Designing a nanobody against a probable nicotinate-nucleotide adenylyltransferase

The target is a probable nicotinate-nucleotide adenylyltransferase from Pseudomonadota, and the binder is a 122-residue nanobody.

Target sequence: MTGSFDLPWSDPRLRIPHAEPGNRIGLFGGSFNPPHSGHRLVAEVALKRLGLNQVWWMVTPGNPLKDHANLAPLSERLDEVARYADHPAMRVTALEARFASSYSARTIDRLIRLRPRLTFVWIMGADNLAGFHRWQDWRGIMQRLPVAIVDRPGATLSPLSAPAAHSFAAARVDEACAASLASRAPPAWTFLHTPLDSTSSTALRDRPGRENPRRSATMP

Starting nanobody: QVQLQESGGGSVQAGGSLTLSCAASGYTFKDYVSGWFRQAPGKENEGVAAISGDDGSTTYADSVKGRFTISRDNAKDTVYLRMNSLKPEDTAIYYCASASLYGTEDDDNVYWGQGTQVTVSS

The two are predicted to dock like this:
């Protein structure tokens, strides 16, 4: 079962996270099945580079067409995400689980309507950009809020070849101006490269047990 | 104060139909999700169907999909559950429930009706 019944309606993880008026909020949606260090990198890069007050990890109830047989229960995925999102400015929510059905554009519309004094930016990893044009009302997402795409070393084909990047090329914000993205009128999007310090990657691999949790085959 | 009142329960033969109603007061449907839960003897409470107040989108449990239809009448503040092709396994107390679409510290309550019995005999 997906949608409104994946958790008890009384579960506090279904709440819209608290934020002060004027806060800049990154919306980071995914199945997180399971979450991994790449997800944390995306959230952390966006939080810092865009000057956000919070990043909301929005754990989706499910994607039956994509991961039907292998989707872990929502409660388990929330528990796993909470371990990765242990930063003071990160929040974990399954706010879509109360909705009878949802897709990202509709969730964004609902949040903007209900929290008109917050500023929202949509965050995604570059691996999602190639298929972004297949999301329901994806053009509406581009028209409603700024979008930040975060790359990872070795994880991305050319992001400028994606249909969404082509369709909105004139709305691209230079990465050097990324700190202004949240305040720009949509459409506006930017592509954030990750730090290119391979020495840091090597140093992390040399520490036993530093890859916590276990590496996973999580799909985007 | 939010109040929910179910009606339309009763006994029916397998293969029959019933329509449940949930009259609501004390809130505006467009800001709430409304739905039906059921509890069969010896079983945990389970979700049956839900409808979002803002756009009318619906969700169904797999066990009822294709047989049950949830709908609403905003003018009457009433949610309906039309139950077709009823099976003995559908025997339960059915509860109307409602919650804000967007829970906050100030409004995160789940409101429940008193329940209405549905009995499906084989």
């Amino acid at each position: 079962m997906t949608g409104s019944f994946d958790l008890p309606w009384s579960d506090p993880r279904l709440r819209i996270p608290h934020a002060e008026p004027g806060n800049r909020i990154g919306l980071f949606g995914g199945s997180f099945n399971p979450p991994h260090s790449g997800h944390r990198l995306v959230a952390e890069v966006a939080l810092k580079r865009l000057g956000l007050n919070q990043v909301w990890w929005m754990v989706t109830p499910g994607n039956p067409l994509k991961d039907h047989a292998n989707l872990a229960p929502l409660s388990e995925r929330l528990d796993e995400v909470a371990r990765y999102a242990d930063h003071p400015a990160m929040r974990v929510t399954a706010l879509e689980a109360r909705f009878a059905s949802s897709y990202s554009a509709r969730t964004i519309d609902r949040l903007i309507r209900l929290r008109p004094r917050l500023t929202f930016v949509w965050i995604m990893g570059a691996d999602n950009l190639a298929g972004f044009h297949r999301w329901q009302d994806w053009r509406g997402i581009m028209q409603r809020l700024p979008v930040a795409i975060v790359d990872r070393p070795g994880a991305t084909l050319s992001p400028l070849s994606a249909p969404a990047a082509h369709s909105f090329a004139a709305a691209r914000v230079d990465e050097a101006c990324a700190a202004s993205l949240a305040s720009r009128a949509p459409p506006a999007w930017t592509f954030l490269h990750t730090p290119l310090d391979s020495t840091s990657s090597t140093a992390l691999r040399d520490r036993p047990g530093r890859e916590n949790p276990r590496r996973s085959a999580t799909m985007p | 104060q939010v109040q929910l009142q179910e009606s339309g329960g009763g006994s029916v033969q397998a293969g029959g139909s019933l329509t449940l109603s949930c009259a609501a007061s004390g809130y505006t449907f467009k800001d709430y999700v409304s739905g039906w839960f059921r509890q069969a003897p010896g079983k945990e409470n389970e979700g049956v169907a839900a409808i979002s107040g803002d756009d009318g989108s619906t969700t169904y449990a797999d066990s009822v999909k294709g047989r049950f239809t949830i709908s609403r009448d905003n003018a009457k503040d009433t949610v309906y559950l039309r139950m077709n092709s009823l099976k003995p396994e559908d025997t339960a107390i059915y509860y109307c429930a409602s919650a804000s679409l967007y829970g906050t510290e100030d409004d995160d309550n789940v409101y429940w009706g008193q329940g209405t019995q549905v009995t499906v005999s084989s």

The site combines the target's N-terminal stretch, including Phe5, Trp9, Arg15 and Ile16, with the arginine-rich helices and loops from Ala97 to Arg115. Numbering is sequential along each chain and follows no antibody scheme. All structures and outcomes here are computed, and none has been confirmed by experiment. Each trial changes the template, meaning the best nanobody so far, and is compared with it.

Trial 1. Val33Tyr in CDR1 and Asp54Ile in CDR2 make predicted affinity fall sharply. In the template, Val33 rests against the target's Trp9 and Asp54 forms a salt bridge with its Arg110. The variant cannot be placed reliably, perhaps because tyrosine crowds the tryptophan or because isoleucine cannot pair with arginine.

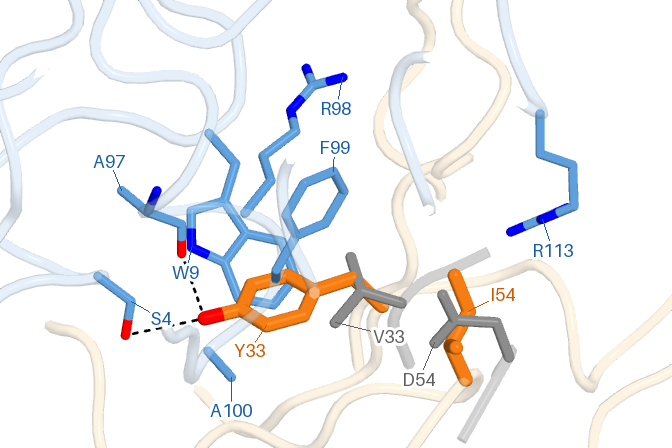
Val33Tyr and Asp54Ile, with old side chains in gray, new ones in orange and target residues, including Trp9 and Arg113, in blue. In every panel, a dashed line is a polar contact in that particular model; the description keeps to bonds found in a majority of the models.

Trial 2. With Val33Ile and Gly35Val in CDR1, the design underperforms badly in silico. Both original residues face the target's Trp9, though Gly35 only grazes it. No dependable binding arrangement emerges, which suggests limited room for added bulk there.

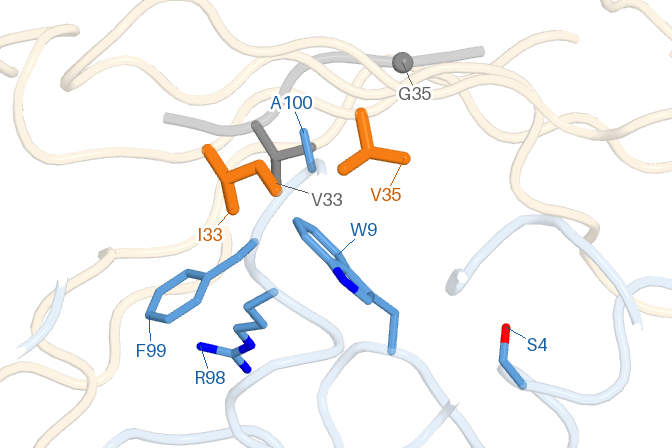
Val33Ile and Gly35Val near the target's Trp9 and Arg98.

Trial 3. Ala99Pro and Gly103Pro in CDR3 bring a steep fall in predicted affinity. Ala99 originally touches the target's Arg98, and Gly103 makes a backbone-to-backbone hydrogen bond with its Ile16. The variant's placement is uncertain. Proline restricts the backbone and lacks an amide hydrogen, either of which could upset this loop.

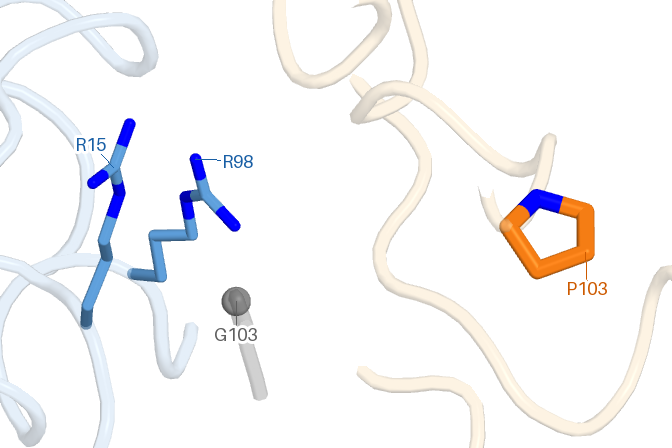
Gly103Pro laid onto the earlier design's pose, with the target's Arg15 and Arg98.

Trial 4. Gly35Ala in CDR1 with Asp108Ile in CDR3 underperforms by a wide margin in silico. Ala35 gains contact with the target's Trp9, and Ile108 still touches its Arg15, but the salt bridges to Arg15 and Arg98 disappear. The binder's Gly103 also loses its bond to target Ile16. The missing charge is a plausible cause, although the changes are not tested separately.

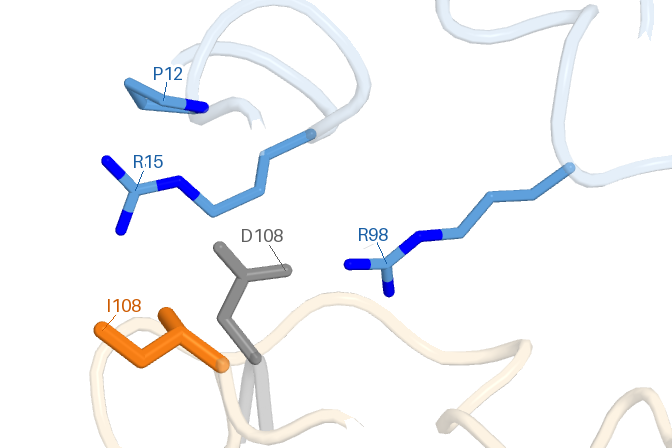
Asp108Ile beside the target's Pro12, Arg15 and Arg98.

Trial 5. Predicted affinity falls with Ile51Leu and Ser52Trp in CDR2. Position 51 goes from marginal contact to none that persists. Ser52's hydrogen bond to the backbone of target Ala100 is lost, and the tryptophan instead meets the target's Leu14 and Arg98 in a different pose. The large ring may not fit where serine sits.

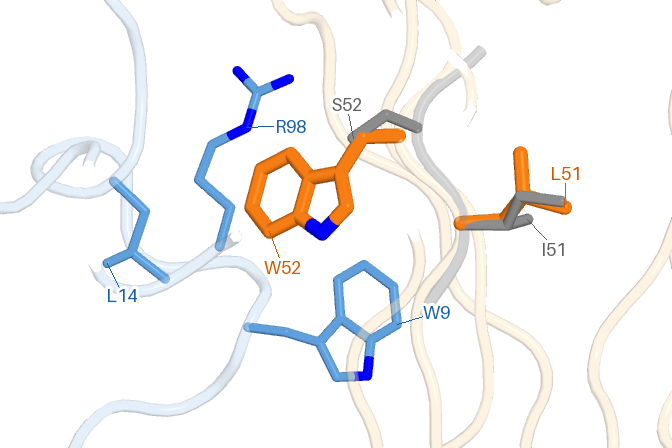
Ser52Trp and Ile51Leu, with the old binder laid onto the new pose near the target's Trp9, Leu14 and Arg98.

Trial 6. Thr104Asp and Asp107Asn in CDR3 outperform the template in silico, and both are carried forward. Where threonine only brushes the target's Arg15 and Arg115, Asp104 forms a salt bridge with Arg115. The binder's Tyr102 gains a backbone hydrogen bond to that arginine, and its Ala99 reaches target Trp9. Position 107 has no lasting contact either way, so the new charge pair is the likelier explanation.

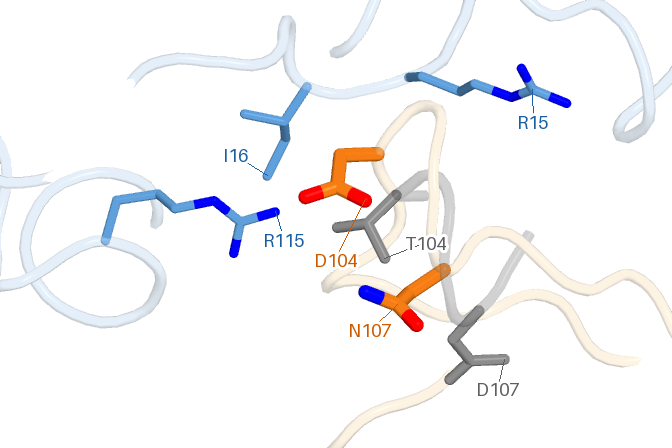
Thr104Asp and Asp107Asn with the target's Arg15, Ile16 and Arg115.

Trial 7. Ala99Pro and Ser100Lys in CDR3 send predicted affinity far below the template's. Proline keeps alanine's contacts with the target's Trp9 and Arg98, but Lys100 loses serine's backbone hydrogen bond to Arg98. The pose shifts and several CDR2 contacts go, including Ser52's bond to target Ala100. A distorted CDR3 may thus disturb a neighboring loop's hold.

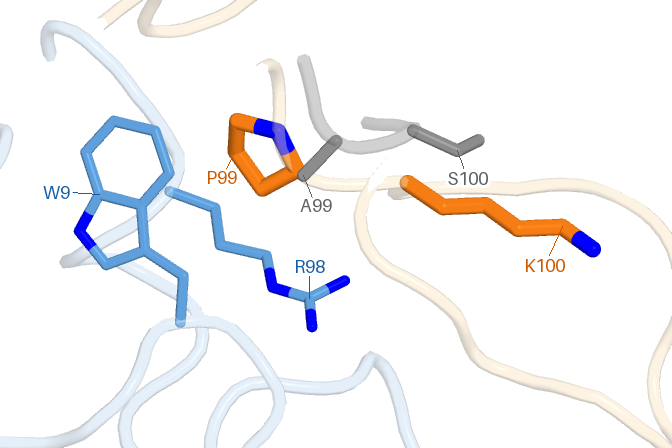
Ala99Pro and Ser100Lys near the target's Trp9 and Arg98.

Trial 8. Predicted affinity rises with Ala99Lys and Gly103Ala in CDR3, and this variant becomes the template. Lys99 still lies against the target's Trp9 and Arg98 and adds a hydrogen bond to the Arg98 backbone, while the binder's Ser57 gains one to target Arg110. Ala103 loses glycine's bond to target Ile16. Lysine probably drives the gain, offering both a greasy stem and a polar tip.

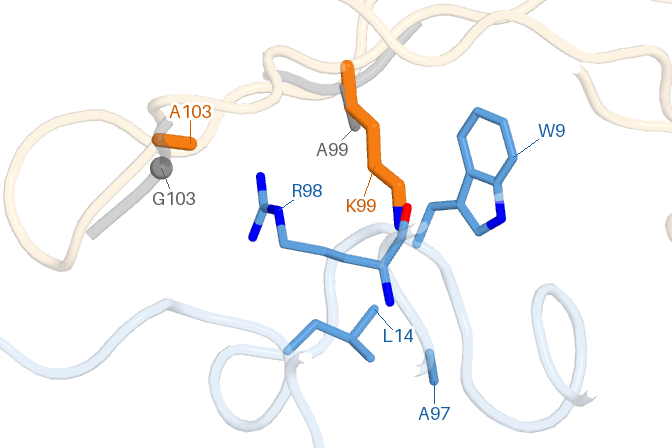
Ala99Lys and Gly103Ala with the target's Trp9, Leu14, Ala97 and Arg98.

Trial 9. Ala50Gly in CDR2 and Val110Leu in CDR3 underperform severely in silico. In the template, Ala50 touches the target's Phe5 and Trp9, and Val110 its Trp9 and Ser10. The variant finds no trustworthy pose. Removing a methyl group on one side of the tryptophan and lengthening a side chain on another may spoil a close fit.

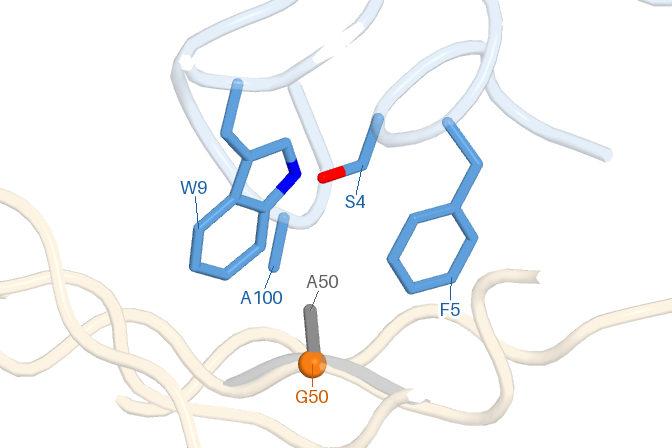
Ala50Gly laid onto the earlier design's pose, with the target's Phe5, Trp9 and Ala100.

Trial 10. Ser98Ile and Ala103Gly in CDR3 outperform the template in silico and are both kept. Isoleucine, like serine, only skims the target's Trp9. Glycine replaces alanine's faint contacts with the restored backbone hydrogen bond to target Ile16. That bond is the visible gain, though Ile98 could help in ways the contacts do not show.

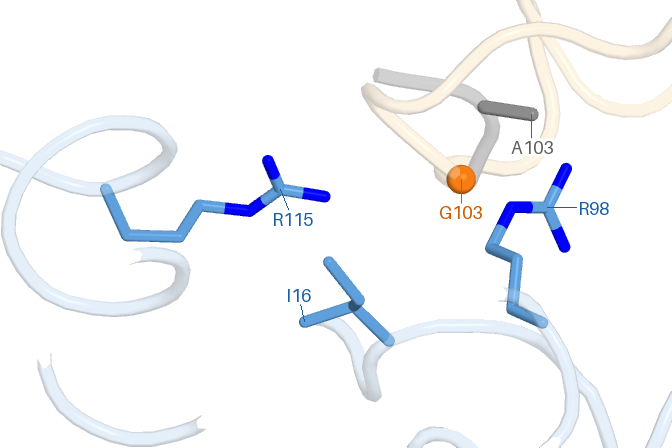
Ala103Gly beside the target's Ile16, Arg98 and Arg115.

Trial 11. Asp55Trp in CDR2 and Val110Met in CDR3 cause a large fall in predicted affinity. Asp55 normally bridges the target's Arg106 and Arg110, while Val110 sits against its Trp9 and Ser10. With the binding geometry unresolved, either lost charge or added bulk could be responsible.

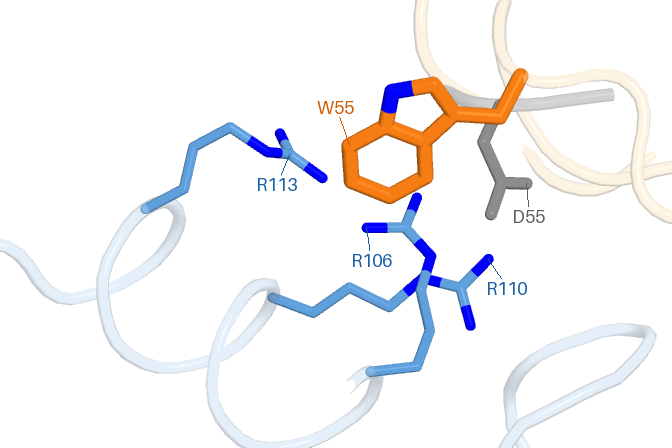
Asp55Trp laid onto the earlier design's pose, with the target's Arg106, Arg110 and Arg113.

Trial 12. The pair Asp55Glu in CDR2 and Gly103Asp in CDR3 greatly underperforms in silico. No reliable complex is modelled, even though glutamate keeps the charge that pairs with the target's Arg106 and Arg110. Its extra length may matter, or Asp103 may disrupt the backbone approach to target Ile16.

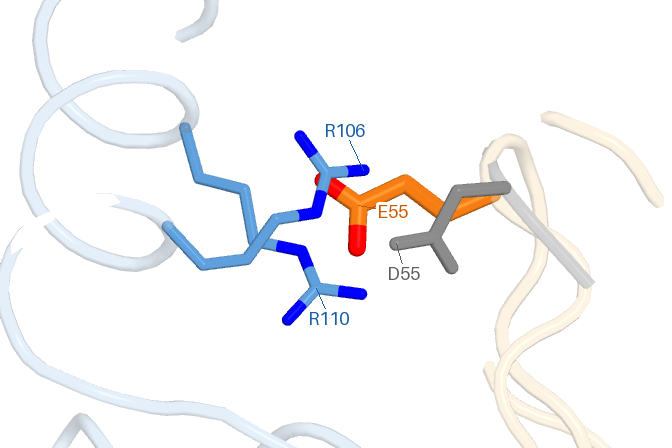
Asp55Glu laid onto the earlier design's pose, with the target's Arg106 and Arg110.

Trial 13. Predicted affinity falls heavily with Ala50Met in CDR2 and Asp108Lys in CDR3. Methionine retains alanine's contacts and adds the target's Phe99, and the framework gains contacts near the target's N terminus. However, Lys108 gives up the salt bridges to target Arg15 and Arg98 and puts a positive charge beside Arg15. This probably outweighs the extra packing.

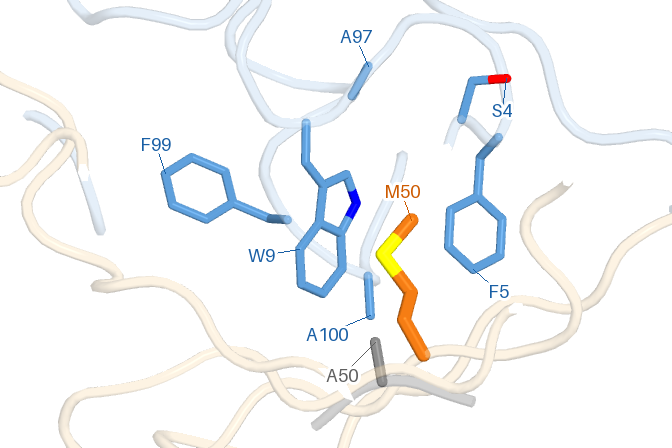
Ala50Met among the target's Phe5, Trp9, Phe99 and Ala100.

Trial 14. Lys30Thr in CDR1 and Lys99Tyr in CDR3 underperform markedly in silico, leaving the pose undetermined. Lys30 has no persistent target contact, so suspicion falls on position 99. A rigid ring may be unable to copy lysine's path past the target's Trp9 to the backbone of its Arg98.

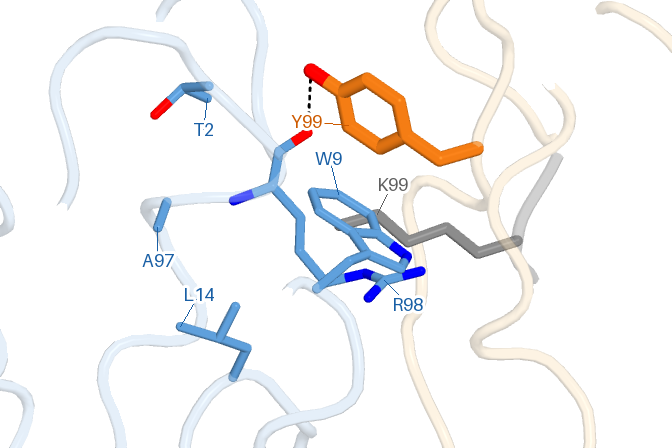
Lys99Tyr with the target's Trp9, Leu14, Ala97 and Arg98.

Trial 15. With Gly35Met in CDR1 and Asp55Phe in CDR2, predicted affinity falls a long way, and the model cannot settle on a placement. Methionine may crowd the target's Trp9, which glycine only just reaches. Phenylalanine cannot replace aspartate's salt bridges to target Arg106 and Arg110.

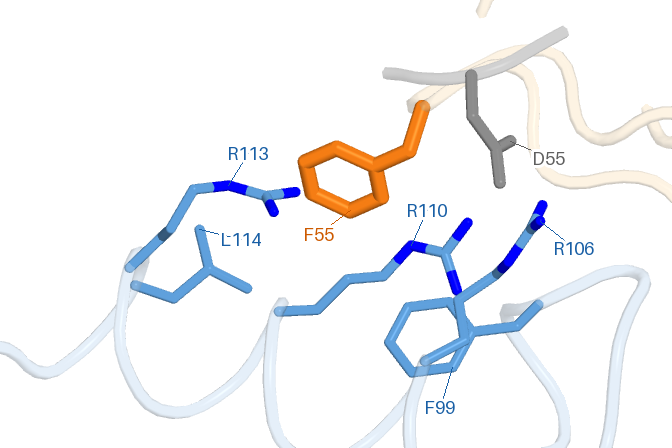
Asp55Phe near the target's Arg106, Arg110 and Arg113.

Trial 16. Ser100Gly and Tyr102Arg in CDR3 substantially underperform in silico. Both positions keep their backbone hydrogen bonds, to the target's Arg98 and Arg115 respectively. Arg102, however, loses tyrosine's contact with target Leu114 and brings like charge close to Arg115. Repulsion is a likely cost, and glycine may also loosen the loop.

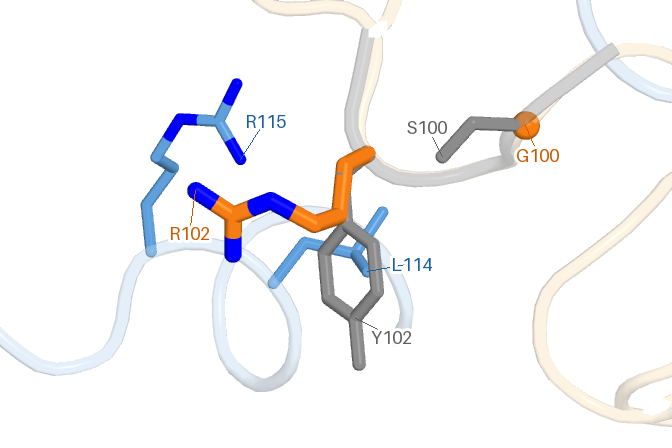
Tyr102Arg and Ser100Gly with the target's Leu114 and Arg115.

Trial 17. Lys99Ala and Asp104Thr restore two starting CDR3 residues, and predicted affinity falls steeply. Ala99 still touches the target's Trp9 and Arg98 but loses the bond to the Arg98 backbone. The binder's Ser52 and Ser57 also lose their bonds to target Arg110. Asp104 only grazes target Arg115 in this template, and threonine's contacts are faint too, which points toward Lys99 without isolating it.

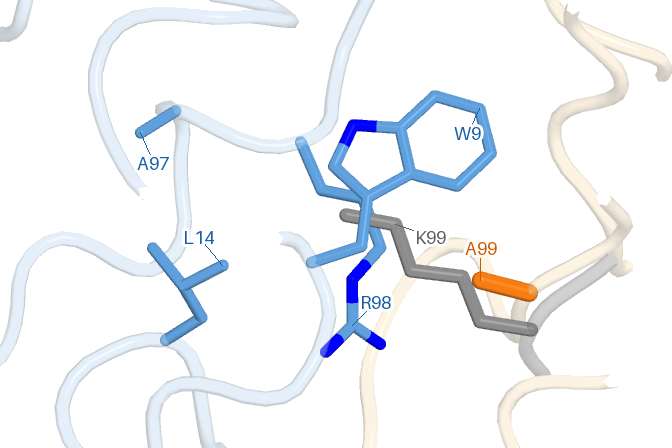
Lys99Ala near the target's Trp9, Leu14, Ala97 and Arg98.

The best design overall comes from trial 10 and carries Ser98Ile, Ala99Lys, Thr104Asp and Asp107Asn. It far outperforms the starting nanobody in silico, with a confidently predicted interface.

Final nanobody: QVQLQESGGGSVQAGGSLTLSCAASGYTFKDYVSGWFRQAPGKENEGVAAISGDDGSTTYADSVKGRFTISRDNAKDTVYLRMNSLKPEDTAIYYCAIKSLYGDEDNDNVYWGQGTQVTVSS

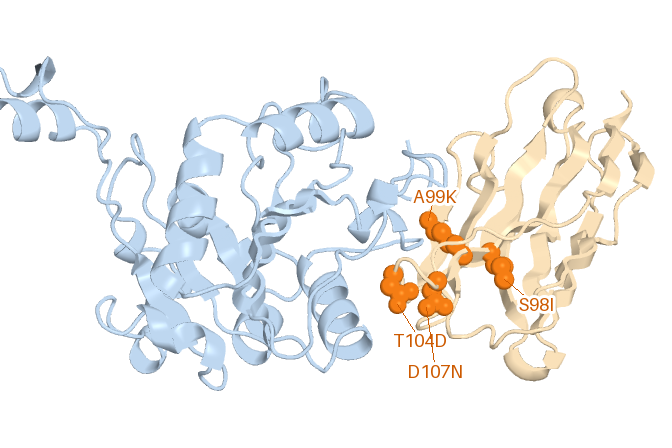
The whole final complex, with the target in pale blue, the binder in pale orange and side chains that differ from the start as orange spheres.

Because the changes come in pairs, preferences at single positions remain inferences. Around the target's Phe5 and Trp9, the predictions favor a close nonpolar fit from the binder's Val33, Phe37, Ala50, Ala97 and Val110, with Gly35 left small. Facing the target's arginines, they favor acids: Asp54 and Asp55 for the cluster of Arg106, Arg110 and Arg113, Asp108 for Arg15 and Arg98, and possibly Asp104 near Arg115. The binder's small polar Ser52 and Ser57 add hydrogen bonds to target Arg110.

In CDR3, the predictions favor Lys99 and Ser100 hydrogen-bonding to target Arg98, nonpolar contact from Leu101 and Tyr102 with target Phe99 and Leu114, and Gly103 pairing with the backbone of target Ile16. They disfavor extra bulk at binder positions 33, 35, 50, 52 and 110, proline at 99 or 103, and replacement of Asp54, Asp55 or Asp108. Positive charge appears to suit position 99, where it reaches the target's backbone, but is best avoided at 102 and 108, where it meets arginine side chains.